The target was a KEOPS complex subunit from the TACK group, possibly a single domain of it.

Target (residues unprefixed): MITANIKISTPNKATSKSLVASVQPDNLNMKGLKVKGQALDHSASFSLEFGGKIETFIFTLDDLLRCLQAAKETLEKVSN

Starting antibody Fv (heavy chain H:, light chain L:, each numbered sequentially): VH: QVQLVQSGAEVKKPGASVKLSCKASGYTSDRYLIHWVRQAPGQSLEWLGWIFPLIDITQYSQKFQDRVTITRDTSARTSYMELSSLRSGDTAVYFCAREGVTRNGFRFAYWGKGTLVTVSS VL: DIQMTQSPDSLAVSLGERATINCKSSQSVYNDDDGINYLAWYQQKPGQPPKVLIYWASNRASGVPDRFSASGSGTDFTLTISSLQAADVAVYYCHQDELDPNTFGQGTKVEIK

Co-folded model of the target and the binder:
């Protein structure tokens, strides 16, 4: 079992909540990854659990980070 | 090209600690593992552990988990391996290695030249 | 832990002849989830780090000559050098990466006869 925590800076809590919501599994094809998010005033925090090989985790994490970066960019454009 | 540059040879007494370095160069991605593997004279290879420097997570071989610590300095693109409570059986060449392509699943595509650690009284 | 046993421990082969190295694991290295045998072959020359030849039991790594081939599944694996060259004098290791701690065979020394 691989566990990790990541934190992404956000301008406000509304963006944090939207970012946490964006990782729902309907649009994510990330087998074996469990993500729990927490929205804070200036960040979104994510706890990750992964039951596969570390090499698979790295590529899965890369896909997750790309999704989160894309979501963050979209939310920042809309809220400004 | 990927290069892994390791620190120089060390001579230690039993009971001491050694801290070895492995500096990565020749690429821009921060999404890689650094593995540590050792080879005693005339023996096979033995995996010690890995670090994922991006988010500072590690896994150690259960055999070494009480004595090995793998750390990183992200700004210097450097991994460190520290082995404590050294004994004569720890005399070996210590390699760092990196996987080639994360999606291929093979671990040891790029290797450092190794660091000889000699433990003698 | 998965123990990896190679045979023979050493072999001497004439230039241009075939060299065959066997590797046996104490447990299957086949992963049911992705269908991959997590077995690799490494070449090591004196004073040098190992170099990957084969990954996933049968896939040649980039830049590895066609004379190197490998086969097998589950617990029994073979590395073949179809026409030995002077540059192939080395120690060869099989390696499993199905379960940590990942483990290496004891090595097979290949020499020119």
């Amino acid at each position: 079992m691989i566990t990790a925590n990541i934190k992404i800076s956000t301008p406000n809590k509304a963006t944090s909540k939207s970012l946490v919501a964006s990782v729902q599994p309907d649009n994510l094809n990330m087998k074996g990854l469990k993500v729990k998010g927490q929205a804070l005033d200036h960040s979104a925090s994510f706890s990750l659990e992964f039951g596969g090989k570390i090499e698979t985790f790295i590529f899965t994490l890369d896909d997750l980070l790309r999704c989160l970066q894309a979501a963050k960019e979209t939310l920042e454009k809309v809220s400004n | 090209q990927v290069q892994l540059v390791q620190s120089g040879a060390e001579v230690k007494k039993p009971g001491a600690s050694v801290k070895l370095s492995c500096k990565a160069s020749g690429y821009t991605s921060d999404r890689y593992l650094i593995h540590w593997v050792r080879q005693a004279p005339g023996q096979s290879l033995e995996w010690l552990g890995w670090i994922f420097p991006l988010i500072d997570i590690t896994q150690y071989s259960q055999k070494f988990q009480d004595r090995v610590t793998i750390t990183r300095d992200t700004s210097a693109r450097t991994s460190y391996m520290e082995l404590s409570s050294l004994r004569s059986g720890d005399t070996a060449v210590y390699f760092c290695a990196r996987e080639g392509v994360t999606r291929n699943g093979f671990r040891f595509a790029y290797w450092g030249k190794g660091t000889l650690v000699t433990v003698s009284s | 832990d998965i123990q990896m046993t190679q045979s023979p421990d050493s072999l001497a082969v004439s230039l241009g002849e075939r060299a065959t190295i066997n590797c046996k694991s104490s447990q299957s290295v086949y992963n049911d989830d992705d269908g991959i045998n997590y077995l690799a072959w490494y070449q090591q020359k004196p004073g040098q780090p190992p170099k990957v030849l084969i990954y996933w039991a049968s896939n040649r790594a980039s830049g590895v000559p066609d004379r190197f081939s490998a086969s097998g599944s589950g617990t029994d694996f073979t590395l073949t050098i179809s026409s030995l060259q002077a540059a192939d004098v080395a120690v060869y290791y099989c390696h499993q990466d199905e379960l940590d701690p990942n483990t290496f065979g004891q090595g097979t020394k290949v020499e020119i006869k």

All structures and binding effects reported here were predicted by computation rather than measured in a laboratory.

The first mutant carried H:R107Y in CDR-H3, where the arginine had formed a salt bridge with the target's E55. Predicted binding got worse, and the starting design remained the template. The mutant could not be placed reliably on the target; the loss of a positive charge beside E55 may have contributed.

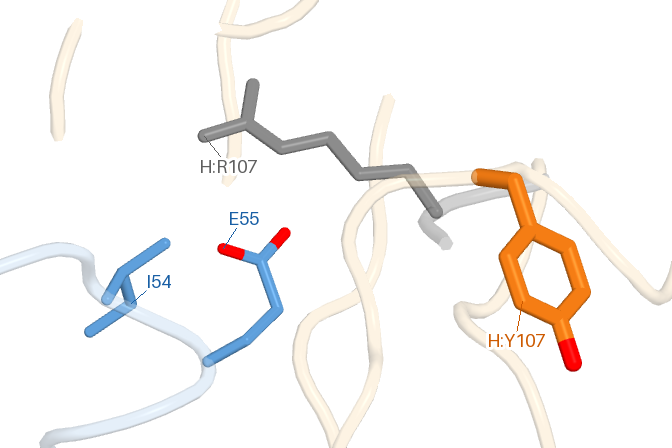
H:R107Y overlaid on the template's pose near I54 and E55, with the old side chain gray, the new one orange and target residues blue. These views use one predicted model apiece and draw its polar contacts as dashes; the text counts only contacts that most of the models share.

The next mutant combined H:I57P, H:R103Y and L:E98Q. H:I57 had grazed I2, T3, A4, I54 and F57, H:R103 had packed on F59 and paired with D63, and L:E98 had held K53 by a salt bridge and a backbone hydrogen bond. Following these mutations, the modelled complex was less stable. Its pose was uncertain, and the removal of charge pairs could not be separated from the proline's constraint on CDR-H2.

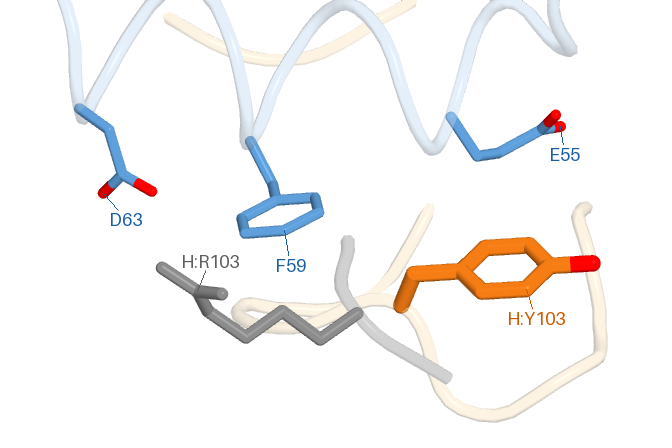
H:R103Y overlaid on the template's pose, with E55, F59 and D63.

H:R103G alone removed the CDR-H3 side chain that reached F59 and D63. Against the target, this form was predicted to perform worse than the template. No dependable pose emerged. Glycine offers neither packing surface nor charge and can loosen a loop, any of which might have mattered.

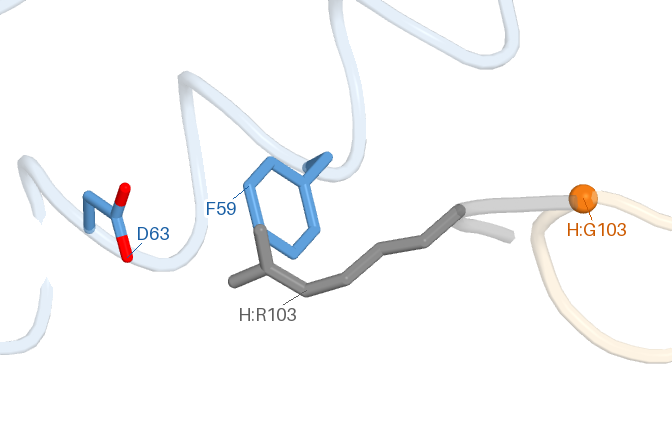
H:R103G with F59 and D63.

H:L33F enlarged a CDR-H1 leucine that lay against I54 and I58 on the target's helix. Computed binding weakened. The binding geometry was unresolved, but a rigid ring may have been too bulky for this spot.

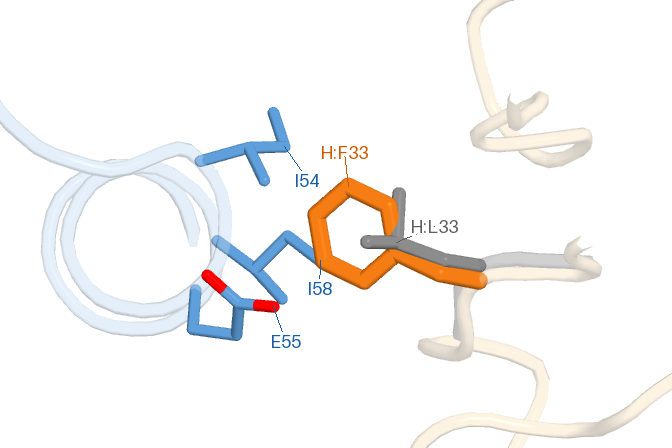
H:L33F overlaid on the template's pose, with I54, E55 and I58.

H:R31Y, H:L33Y and H:F52M were introduced together. H:R31 had packed and formed a salt bridge with D62, H:L33 had touched I54 and I58, and H:F52 had covered F57, I58 and L61. The predicted complex was less stable. It had no trustworthy pose, and although a ring at H:33 again accompanied a decline, no single mutation could be blamed.

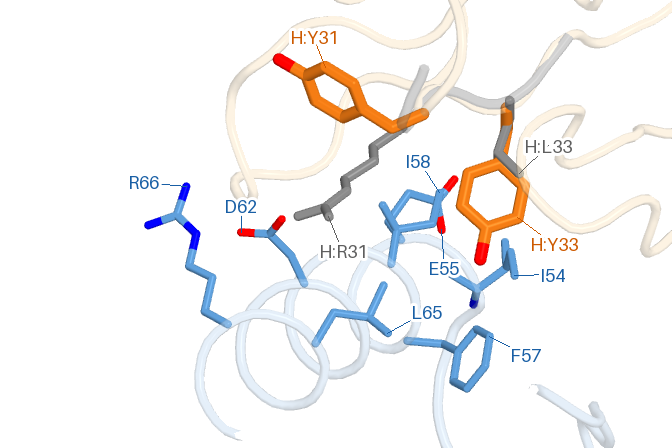
H:R31Y and H:L33Y overlaid on the template's pose, with I54, F57, I58 and D62 among the target residues.

H:T102V replaced a hydroxyl with a methyl at a CDR-H3 position that only brushed F59. This form performed worse than the template in the prediction. Its placement was uncertain, and so marginal a contact did not explain the decline.

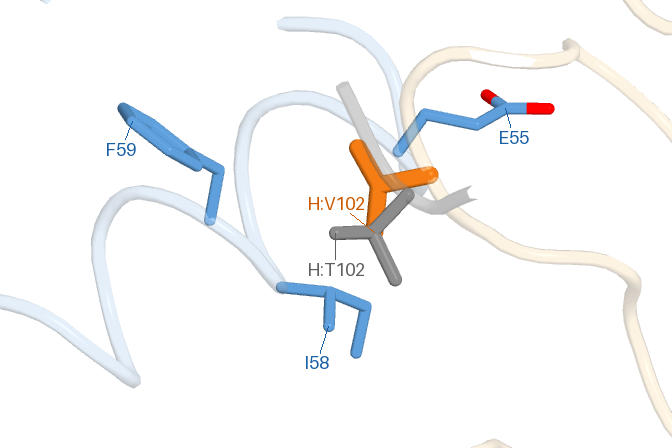
H:T102V with E55, I58 and F59.

H:I55L altered a CDR-H2 residue that rested on F57. Here, predicted binding got better, and the mutant became the template. The leucine kept F57 and also reached L61 and the strand residue I6. Branching farther from the backbone probably suited this hydrophobic patch between helix and strand.

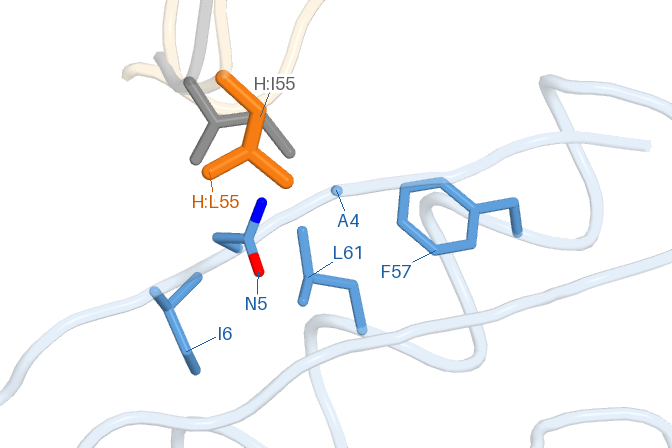
H:I55L with I6, F57 and L61 among the target residues.

L:D97N neutralized a CDR-L3 aspartate lying close to the similarly charged E55. Following this mutation, the modelled complex was more stable, and the change was carried forward. The asparagine hydrogen-bonded to E55 and made a backbone hydrogen bond with K53, suggesting that repulsion had given way to a compatible polar contact. H:R31 gained packing on I58, and H:V101 on I58 and F59. The H:R107 salt bridge to E55 disappeared, so it was apparently dispensable in this setting.

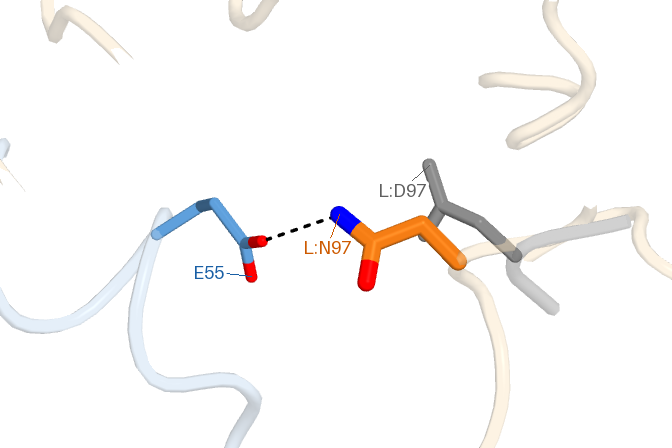
L:D97N with E55.

H:F52I removed the CDR-H2 ring that spanned F57, I58 and L61. This form was predicted to perform far worse than the template. No reliable pose was found; the smaller, branched isoleucine presumably could not cover the same hydrophobic surface.

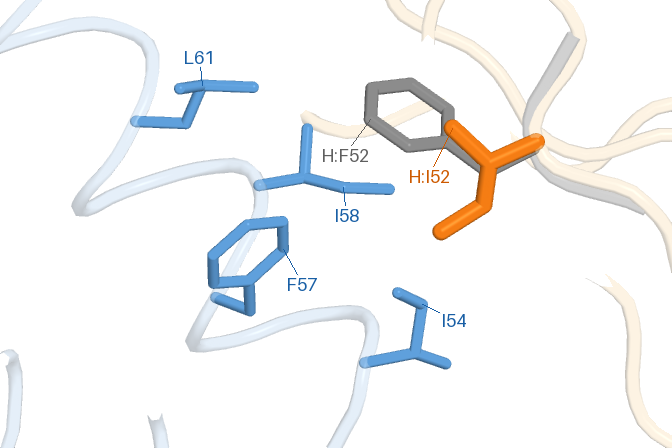
H:F52I overlaid on the template's pose, with I54, F57, I58 and L61.

Another mutant combined H:V101L in CDR-H3 with L:N31D and L:D34F in CDR-L1. H:V101 had packed on I58 and F59, while L:N31 and L:D34 had only skimmed K53 and T56, respectively. Computed binding improved, and all three mutations entered the template. H:L101 lay against F59 and D62, L:D31 formed a salt bridge with K53, and L:F34 covered E55, T56 and F59. H:F106 gained I58, and L:D33 packed on and hydrogen-bonded to T56, whereas the contacts of H:L55 with L61, H:I57 with F57 and L:Y38 with K53 lapsed. Better charge matching and added nonpolar surface were both plausible causes, but neither was isolated.

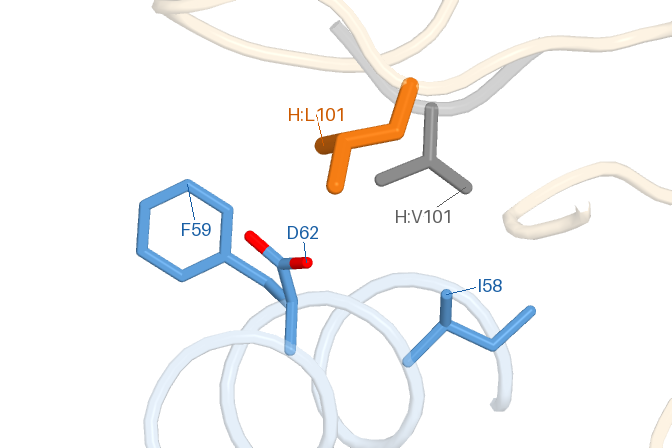
H:V101L with I58, F59 and D62.

L:I36Q made a CDR-L1 residue polar at a position with no persistent target contact. Afterwards, the predicted complex was less stable. The glutamine also stayed off the target, but L:D31 lost its salt bridge, H:L101 moved from D62 to I58, H:F106 left I58, and L:Y38 regained K53. The isoleucine may have supported the loop's conformation.

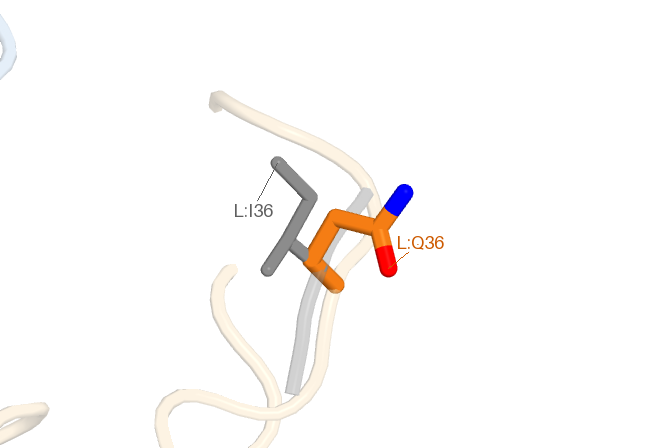
L:I36Q, with no target residue near enough to draw.

H:F106I replaced a CDR-H3 ring that packed on E55 and I58. Against the target, this form performed far worse than the template in the model. The isoleucine made no lasting contact. H:L101 shifted from F59 and D62 to E55 and I58, and H:R107 replaced H:E99 against E55. The ring's reach therefore seemed important for seating the loop.

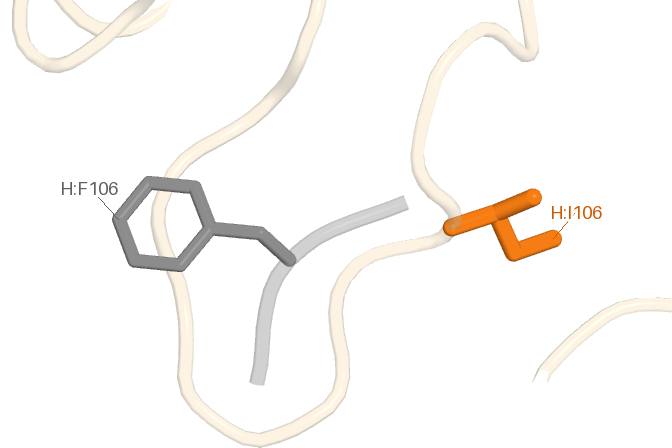
H:F106I, with the template overlaid on the new pose and no target residue near enough to draw.

H:R31T, H:F106V and L:V29L were then combined. H:R31 had packed on I58 and D62 and paired with the latter, H:F106 had touched E55 and I58, and L:V29 had no regular contact. Predicted binding got much worse. H:T31 still packed on D62, with a hydrogen bond replacing the salt bridge, while H:V106 and L:L29 stayed off the target. L:D33 traded T56 for a backbone hydrogen bond with K31, H:L101 lost D62, and the contacts of H:R103 with D63 and L:Y38 with K53 returned. Given H:F106I, losing the ring was a likely contributor.

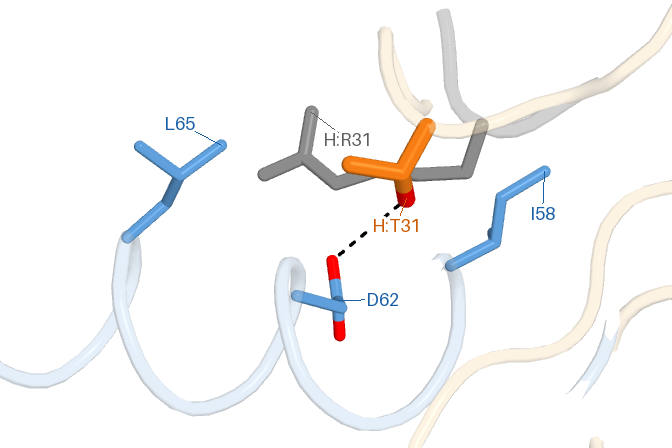
H:R31T with I58, D62 and L65.

H:L55V, H:L101S and H:R103V shortened three side chains. H:L55 had packed on I6 and F57 and H:L101 on F59 and D62, while H:R103 by then only grazed F59. Following these mutations, the computed complex was far less stable. It lacked a credible pose; reduced hydrophobic coverage was a possible cause, though the individual effects were unknown.

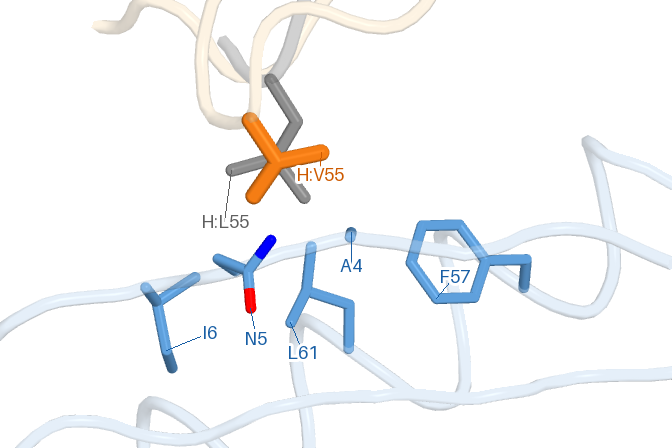
H:L55V with I6, F57 and L61 among the target residues.

H:D30R reversed the charge of a CDR-H1 residue with no sustained target contact. This form was predicted to perform worse than the template. The arginine found no partner either, and H:L101 lost D62, but the contacts offered no clear explanation.

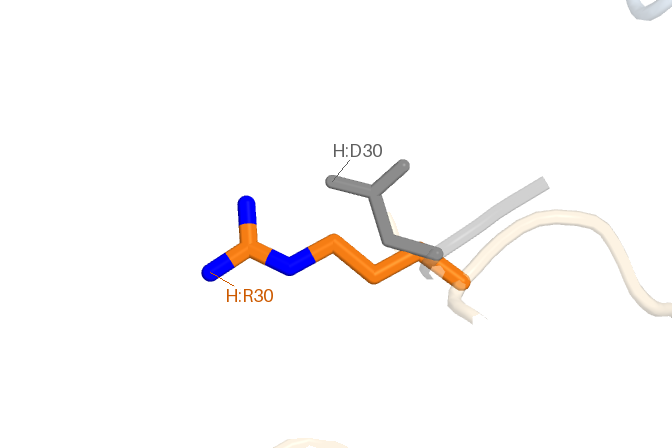
H:D30R, with no target residue near enough to draw.

The best design carried H:I55L, H:V101L, L:N31D, L:D34F and L:D97N. It was predicted to bind far better than the starting design, with moderate confidence in the modelled interface.

Final design: VH: QVQLVQSGAEVKKPGASVKLSCKASGYTSDRYLIHWVRQAPGQSLEWLGWIFPLLDITQYSQKFQDRVTITRDTSARTSYMELSSLRSGDTAVYFCAREGLTRNGFRFAYWGKGTLVTVSS VL: DIQMTQSPDSLAVSLGERATINCKSSQSVYDDDFGINYLAWYQQKPGQPPKVLIYWASNRASGVPDRFSASGSGTDFTLTISSLQAADVAVYYCHQNELDPNTFGQGTKVEIK

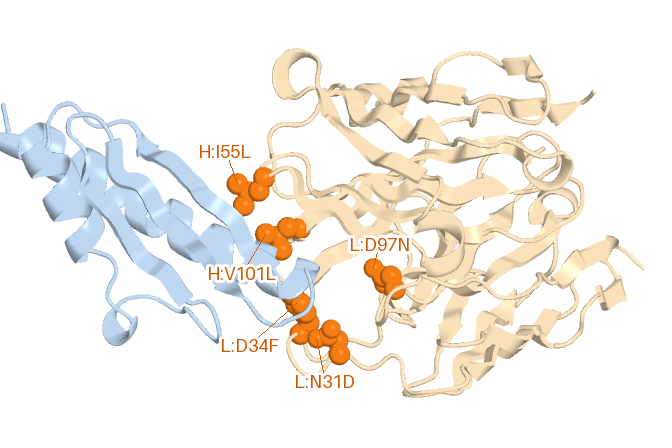
The final complex, with the target pale blue, the binder pale orange and side chains differing from the start as orange spheres.

Overall, the predictions favored close hydrophobic coverage of the helix bearing I54, F57, I58, F59 and L61, extending to I6. Phenylalanines at H:52 and H:106 had the strongest support, along with leucines at H:33 and H:55 and the packing of H:W50 on I54. H:L101 and L:F34 covered F59, although they were favored only as part of a group.

Around this core, the predictions favored acidic residues at L:31 and L:98 facing K53, a neutral amide at L:97 near E55, a hydrogen-bonding partner for T56 at L:33, and arginine at H:31 facing D62. They disfavored rings at H:33, smaller aliphatic residues at H:52 or H:106, and aspartate at L:97. Positions with little or no contact in the final model were not necessarily free to vary: the replacements tried at H:30, H:102, H:103, H:107 and L:36 all lowered predicted binding.